# Mutating a nanobody against an aminodeoxychorismate/anthranilate synthase subunit

A small serine sits on a loop of bacterial aminodeoxychorismate/anthranilate synthase component 2, our target, and the starting nanobody reaches it with hydrogen bonds from both CDRs and framework. Every structure and binding verdict here comes from computation, not experiment.

Target sequence: MILVLDNYDSFVHNLARYVRLAGYETQVVRSDAIDADGVAALSPEALVLSPGPGTPANAGCCVELVRQFSDTLPILGVCLGHQAIVEAFGGRVVRTAEPLHGRTSLIRHDCGKLFAGAPSPLTVCRYHSLIAEAETLPDCLRATAWTDDGVVMAVEHRSRPIFGVQFHPEAILTEAGQLLIRNFCGAIREE

Starting nanobody: QVQLVESGGGLVQAGGSLRLSCAASGFTISRRAMWWYRQAPGKEREWVAAINRTGDNTWYADSVKGRFTISRDNAKNTVYLQMNSLKPEDTAVYYCNVPIWRRGRFARRYWGQGTQVTVSA

Structure prediction before any mutation:
Amino acid sequence: MILVLDNYDSFVHNLARYVRLAGYETQVVRSDAIDADGVAALSPEALVLSPGPGTPANAGCCVELVRQFSDTLPILGVCLGHQAIVEAFGGRVVRTAEPLHGRTSLIRHDCGKLFAGAPSPLTVCRYHSLIAEAETLPDCLRATAWTDDGVVMAVEHRSRPIFGVQFHPEAILTEAGQLLIRNFCGAIREE
Amino acid sequence: QVQLVESGGGLVQAGGSLRLSCAASGFTISRRAMWWYRQAPGKEREWVAAINRTGDNTWYADSVKGRFTISRDNAKNTVYLQMNSLKPEDTAVYYCNVPIWRRGRFARRYWGQGTQVTVSA
Repeated sequence: MILVLDNYDSFVHNLARYVRLAGYETQVVRSDAIDADGVAALSPEALVLSPGPGTPANAGCCVELVRQFSDTLPILGVCLGHQAIVEAFGGRVVRTAEPLHGRTSLIRHDCGKLFAGAPSPLTVCRYHSLIAEAETLPDCLRATAWTDDGVVMAVEHRSRPIFGVQFHPEAILTEAGQLLIRNFCGAIREE
Repeated sequence: QVQLVESGGGLVQAGGSLRLSCAASGFTISRRAMWWYRQAPGKEREWVAAINRTGDNTWYADSVKGRFTISRDNAKNTVYLQMNSLKPEDTAVYYCNVPIWRRGRFARRYWGQGTQVTVSA
């Protein structure tokens, strides 16, 4: 079972559906209705942190859950969840000059792990006013995707199966979104 | 083969203490989070405590918080549950558990056979 933490996202159930299509049962729980002991009680195979409104400080327990479970569970953060990962490891999340609401961008990526088999450049759907600050990205995270103007669009932890994407793999306009979720689910294996 | 063997259960009076052990074989616990569960007669199995692979994060059910302590000794491939201030409600079979992810999409949970803890009034 993969635990999907819902940050009041209108499309969280489509994100959960992509996880189920990858062959995992899902449980969707509001991020402000659970704590670290509650997550341990559910004994999930991985965490998925949903998009949502606001800043990572408003993402319920997501920042603390990343801190407590980063050496225990695989984690995927989407949009707000990606930003929560960046903050949990000591990076900064800042405003972009131009908010994006349902627009697409081309990103270049590293063609590895999360992006294995995905085209580069890749068309992705974006719904955000906040981005990870590239200059303060912590040493334990590396950027794995970028826009042409240098906005960090994905991160990966250097030694743990922890991934963040600023874009929306669950959106119809995102190319290869199901493949990216399937690749995350493949990274859950430890043999 | 992956095996978990619990020990240290027994009969104890309310207010007493017991230390449970879970010895693992067929894998190393140093790469794994570990869980304790219990099952009282006629009840469903319930979660008690968990510990991350290094031991610097621990988690507890509300019913045992402040009384039980989970710990690990990776060199001995063993997890412990120190149970203090025991209550009759703590009477159960105690199980340790580990999820091990295999090739493919599904983790497999491995369970021990359990150790009986009986707390008399």

That serine is the target's Ser43, held by the binder's Trp35, Tyr37 and Arg109 (numbering runs sequentially along each chain). To one side, CDR2 and the framework cover the target's helices around Asp37 and Gln68. To the other, CDR3 lies over target loops carrying Tyr24, Glu45 and Arg189. A script chooses the mutations, all in the binder, and each variant is compared with the working design, the best so far.

## Proline in place of Arg53

Proline in place of Arg53, in CDR2, brings a large predicted gain. The arginine sits near the target's Arg160, pairing like charges. Proline removes that pairing and packs against the target's Asp71, as the binder's Asn52 now does too. Less repulsion and a snugger loop probably both help. This becomes the working design.

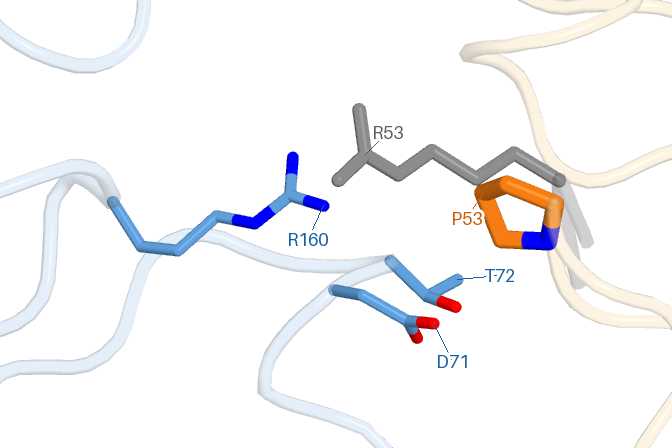
Proline (new, orange) in place of Arg53 (old, gray), with the target's Asp71, Thr72 and Arg160 in blue. The close-ups each come from a single predicted structure, whose polar contacts are dashed; only those that persist from model to model count as bonds in the text.

## Leucine in place of Pro53

With leucine in place of Pro53, the modelled interface deteriorates sharply. Proline rests on the target's Asp71, whereas this variant finds no reliable pose. Leucine is also uncharged, so neutrality alone seems insufficient: proline's compact, backbone-restraining ring may matter. Pro53 stays.

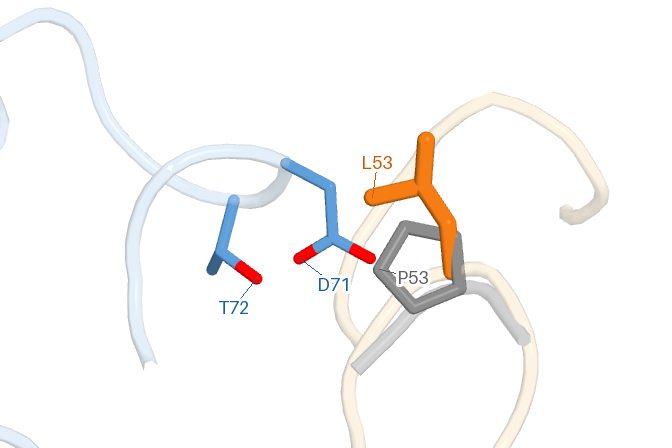
Leucine in place of Pro53, beside the target's Asp71 and Thr72.

## Isoleucine in place of Thr58, tyrosine in place of Arg105

Isoleucine in place of Thr58 and tyrosine in place of Arg105 are together predicted to be very damaging. Thr58, in CDR2, only grazes the target's Asp37, while Arg105, in CDR3, hydrogen-bonds to the backbone of the target's Ala22 and, through its own backbone, to Tyr24. The variant cannot be placed confidently, and blame cannot be divided.

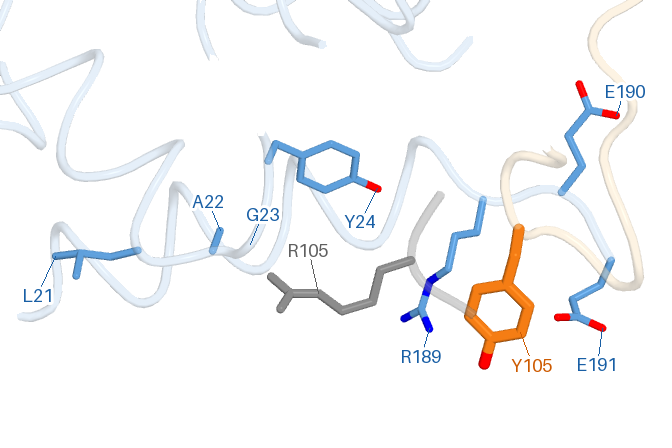
Tyrosine in place of Arg105, laid onto the earlier pose near the target's Ala22 and Tyr24.

## Glutamate in place of Arg105

Glutamate in place of Arg105 is predicted to weaken binding. Both hydrogen bonds go, leaving a glancing contact with the target's Arg189. Arginine can donate a hydrogen bond to a backbone carbonyl and glutamate cannot, which may explain the loss. Arg105 stays.

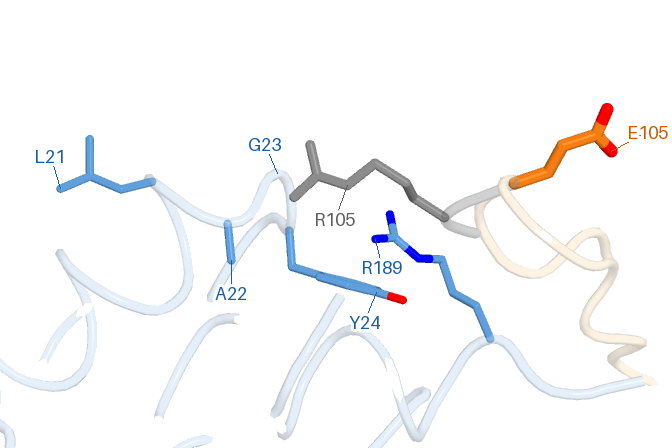
Glutamate in place of Arg105, with the target's Ala22, Tyr24 and Arg189.

## Glutamate in place of Arg32, alanine in place of Pro53

Glutamate in place of Arg32, with alanine in place of Pro53, gives a large predicted loss and no dependable pose. Arg32, in CDR1, forms a salt bridge with the target's Glu190, which glutamate would tend to repel. Alanine gives up the ring that packs on the target's Asp71. Either could be responsible.

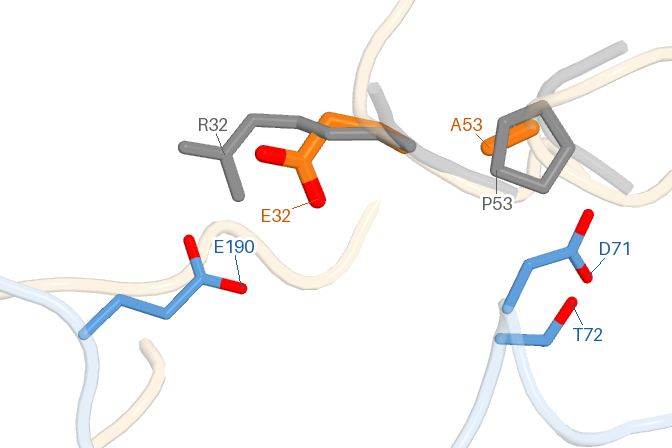
Glutamate in place of Arg32 and alanine in place of Pro53, overlaid on the earlier pose with the target's Asp71, Thr72 and Glu190.

## Phenylalanine in place of Trp35, serine in place of Asn52

Phenylalanine in place of Trp35 and serine in place of Asn52 are predicted to be tolerated, with essentially no change. In CDR1, Trp35 hydrogen-bonds to the target's Ser43 and Ala40 backbone; phenylalanine, lacking a donor, simply packs on Ser43. Serine loses Asn52's hydrogen bond and packing with the target's Asp71.

The binder's Tyr37 and Ala33 also lose their contacts, but its Thr54 gains a hydrogen bond to the target's Asp71, while its Pro53 and Arg103 pack on the target's Thr72 and Arg189, respectively. These trades appear to cancel, and neither mutation is carried forward.

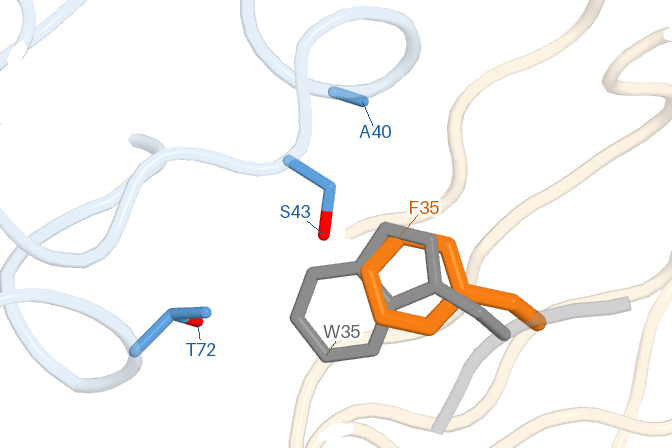
Phenylalanine in place of Trp35, with the target's Ala40, Ser43 and Thr72.

## Methionine in place of Phe106

The modelled interface deteriorates with methionine in place of Phe106, in CDR3. Phenylalanine just brushes the target's Tyr24. Methionine brushes the target's Tyr24, Glu45 and Arg189, and the binder's Arg105 gains a hydrogen bond to the target's Gly23 backbone. These contacts do not explain the decline. Phe106 stays.

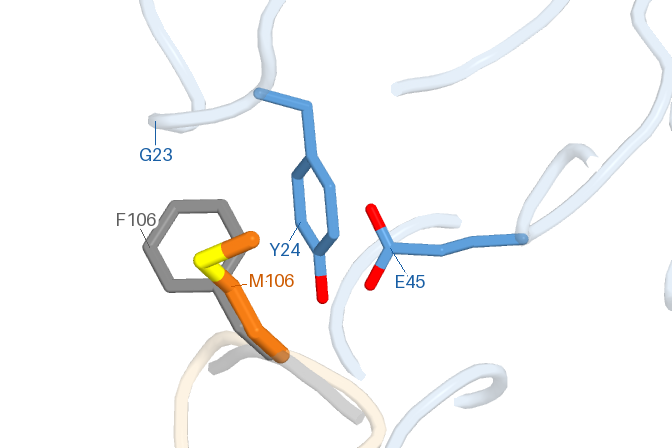
Methionine in place of Phe106, near the target's Gly23, Tyr24 and Glu45.

## Arginine in place of Asn52

Arginine in place of Asn52 is predicted to weaken binding greatly. Asparagine both packs and hydrogen-bonds with the target's Asp71. A positive charge might seem to suit that acid, yet no convincing pose emerges. Perhaps arginine is too long for a spot where short serine is tolerated in a paired variant.

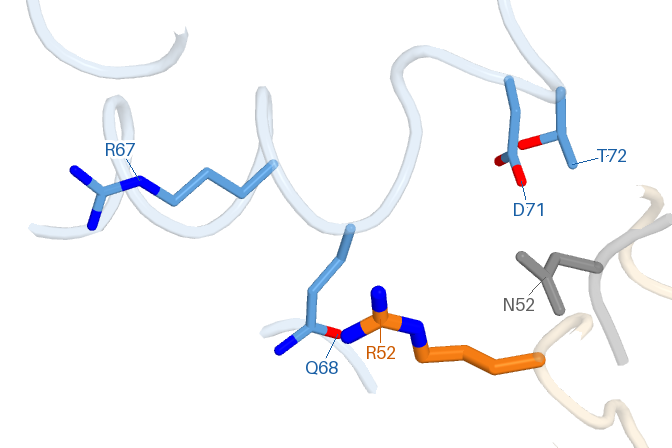
Arginine in place of Asn52, with the target's Arg67, Gln68, Asp71 and Thr72.

## Tyrosine in place of Phe106, histidine in place of Arg109

A large predicted loss follows from tyrosine in place of Phe106 and histidine in place of Arg109. Position 106 swaps a faint contact with the target's Tyr24 for one with Glu45. Arg109, in CDR3, hydrogen-bonds to the backbone of the target's Ser43, which the shorter histidine only skims. That lost bond is a plausible cause, though tyrosine may contribute.

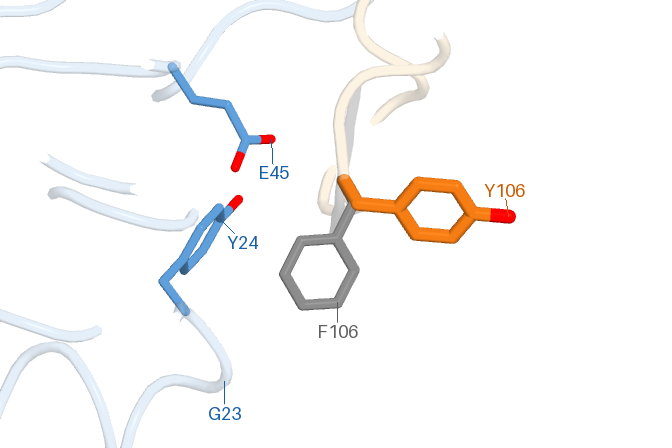
Tyrosine in place of Phe106, near the target's Gly23, Tyr24 and Glu45.

## Phenylalanine in place of Arg105, glutamine in place of Arg109

Phenylalanine in place of Arg105, plus glutamine in place of Arg109, is predicted to be highly damaging, leaving the pose uncertain. The arginines reach the target's backbone at Ala22 and Ser43. Phenylalanine's ring cannot donate such a bond and glutamine may fall short, so CDR3 could lose both holds.

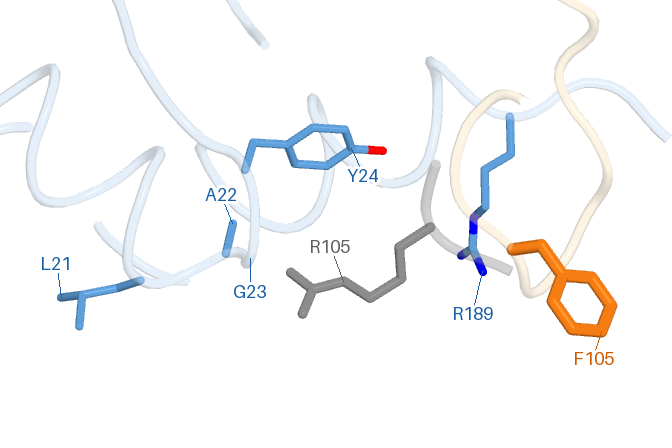
Phenylalanine in place of Arg105, superimposed on the earlier pose by the target's Ala22 and Tyr24.

## Serine in place of Asn57, lysine in place of Arg109

With serine in place of Asn57 and lysine in place of Arg109, the modelled interface deteriorates severely and has no settled pose. Asn57, in CDR2, packs on the target's Gln68 and hydrogen-bonds to its backbone, which serine may not reach. Lysine keeps Arg109's charge but lacks its broad hydrogen-bonding tip. The two effects cannot be separated.

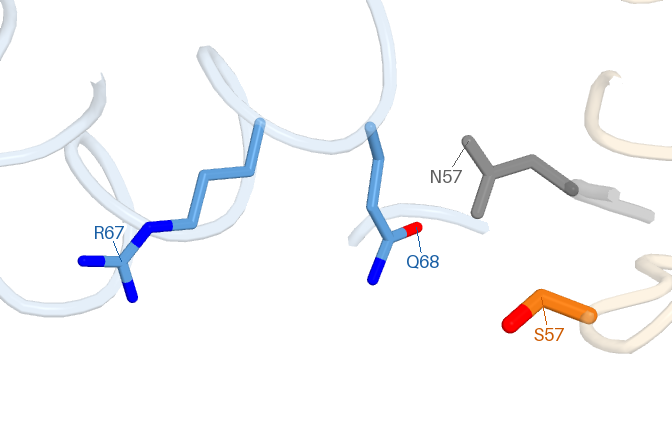
Serine in place of Asn57, beside the target's Arg67 and Gln68.

## Histidine in place of Trp101

Histidine in place of Trp101, in CDR3, produces a large predicted loss. Tryptophan packs on the target's Ile188 and Arg189 and hydrogen-bonds to the Ile188 backbone. With histidine there is no trustworthy pose, possibly because the smaller ring covers and reaches too little. The working design is unchanged.

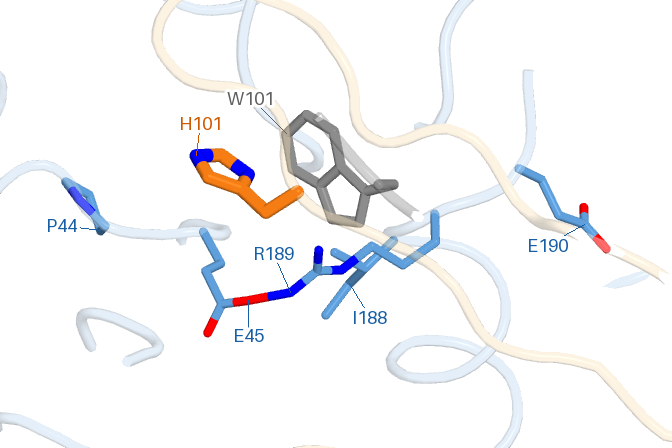
Histidine in place of Trp101, with the target's Glu45, Ile188 and Arg189.

## Histidine in place of Arg32, threonine in place of Arg109

Histidine in place of Arg32 and threonine in place of Arg109 are predicted to weaken binding drastically, and the pose is unresolved. Mostly neutral histidine is a poor salt-bridge partner for the target's Glu190, and threonine is probably too short for the target's Ser43 backbone. Either might account for it.

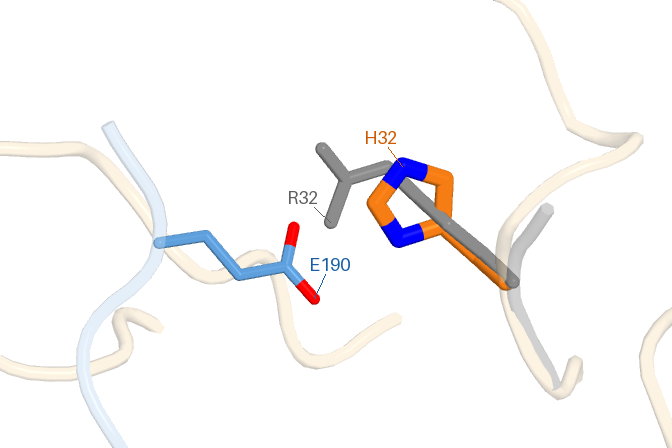
Histidine in place of Arg32, laid onto the earlier pose beside the target's Glu190.

## Glutamine in place of Asn52, tyrosine in place of Arg105

Combining glutamine in place of Asn52 with tyrosine in place of Arg105 is predicted to be very damaging, again without a reliable pose. Glutamine's extra carbon could misalign the amide on the target's Asp71, and tyrosine may not reproduce the bond to the target's Ala22. Neither is tested alone.

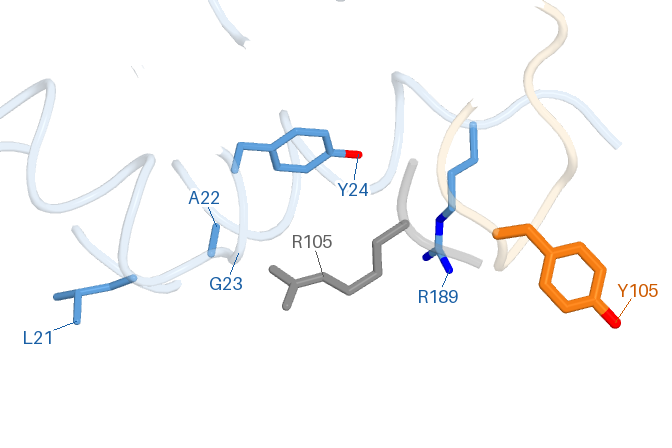
Tyrosine in place of Arg105, overlaid on the earlier pose with the target's Ala22, Gly23 and Tyr24.

## Tyrosine in place of Trp59

Tyrosine in place of Trp59, in CDR2, makes the modelled interface deteriorate sharply. Tryptophan bridges two target helices, packing on Ala36, Asp37, Ala40, Gln68 and Phe69 and hydrogen-bonding to Gln68. The variant has no secure placement, suggesting that a single ring cannot span this patch. Trp59 stays.

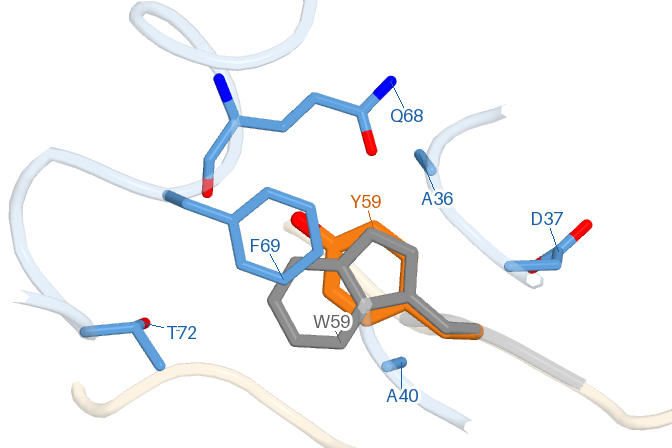
Tyrosine in place of Trp59, superimposed on the earlier pose among the target's Ala36, Asp37, Ala40, Gln68 and Phe69.

## Glutamate in place of Arg105, tyrosine in place of Phe106

Glutamate in place of Arg105, paired with tyrosine in place of Phe106, yields a large predicted loss. Contacts with the target's Ala22 and Tyr24 disappear, and both new residues merely graze its Arg189. Glutamate alone costs less, so tyrosine seems to add to the damage.

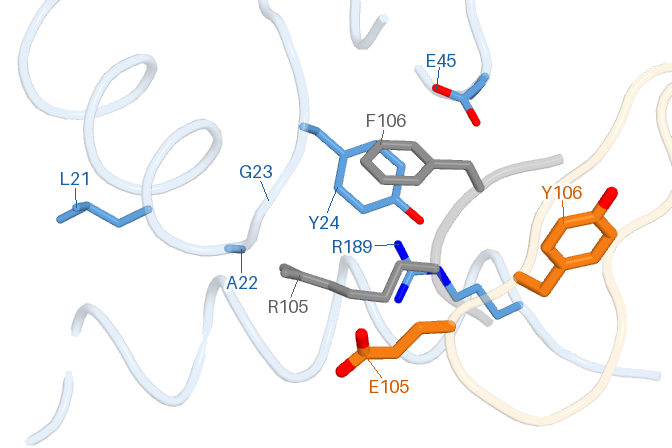
Glutamate in place of Arg105 and tyrosine in place of Phe106, with the target's Ala22, Tyr24, Glu45 and Arg189.

## Leucine in place of Pro99, arginine in place of Trp101

Leucine in place of Pro99 and arginine in place of Trp101 are predicted to be strongly advantageous. Pro99, in CDR3, has no stable target contact, whereas leucine packs on the target's Glu45. Position 101 leaves the target's Ile188 and Arg189 to hydrogen-bond with its Glu45 backbone and pack on its Pro74. A long, positive side chain plausibly suits this acidic spot, and removing proline may let the loop reshape, but the credit belongs to the pair. Both are carried forward.

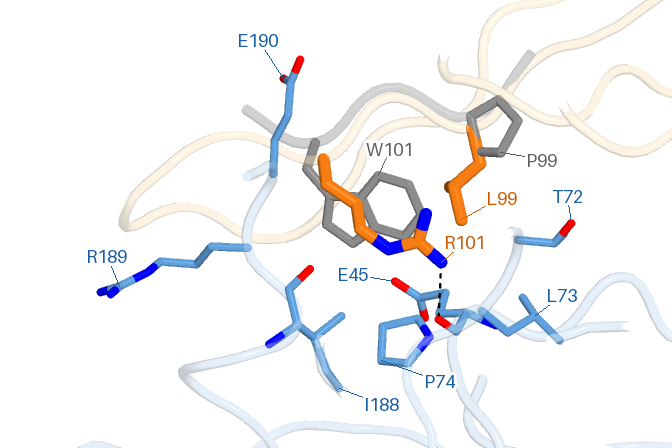
Leucine in place of Pro99 and arginine in place of Trp101, with the target's Glu45, Pro74, Ile188 and Arg189.

## What this target wants from a binder

The best design overall carries Pro53, Leu99 and Arg101. Its modelled interface is confident, and its predicted binding is far better than the start's.

Final nanobody: QVQLVESGGGLVQAGGSLRLSCAASGFTISRRAMWWYRQAPGKEREWVAAINPTGDNTWYADSVKGRFTISRDNAKNTVYLQMNSLKPEDTAVYYCNVLIRRRGRFARRYWGQGTQVTVSA

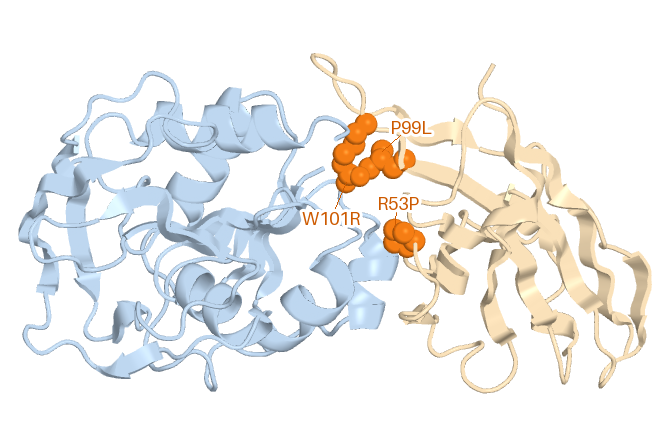
The whole final complex, with the target pale blue, the binder pale orange and the mutated side chains as orange spheres.

The predictions favor broad aromatic cover for the target's helices, above all from the binder's Trp59, alongside its Trp47 and a salt bridge from its Lys65 to the target's Asp37. Near the target's Asp71, they favor proline at binder position 53 and a short polar residue at 52. Around the target's Glu45 and Pro74, they favor the binder's Leu99 and Arg101 together.

The target's Ser43 keeps its hydrogen bonds with the binder's Trp35, Tyr37 and Arg109. The Trp35 and Tyr37 bonds appear negotiable, while every variant replacing Arg109 does much worse, though always with a second mutation. Phenylalanine is preferred at binder position 106, finally packing on the target's Gly23 and Tyr24. Arginine also fares best at 32 and 105, although neither features among the final contacts.

The predictions argue against arginine or leucine at binder position 53, arginine at 52, smaller rings at 59 or 101, and glutamate at 105.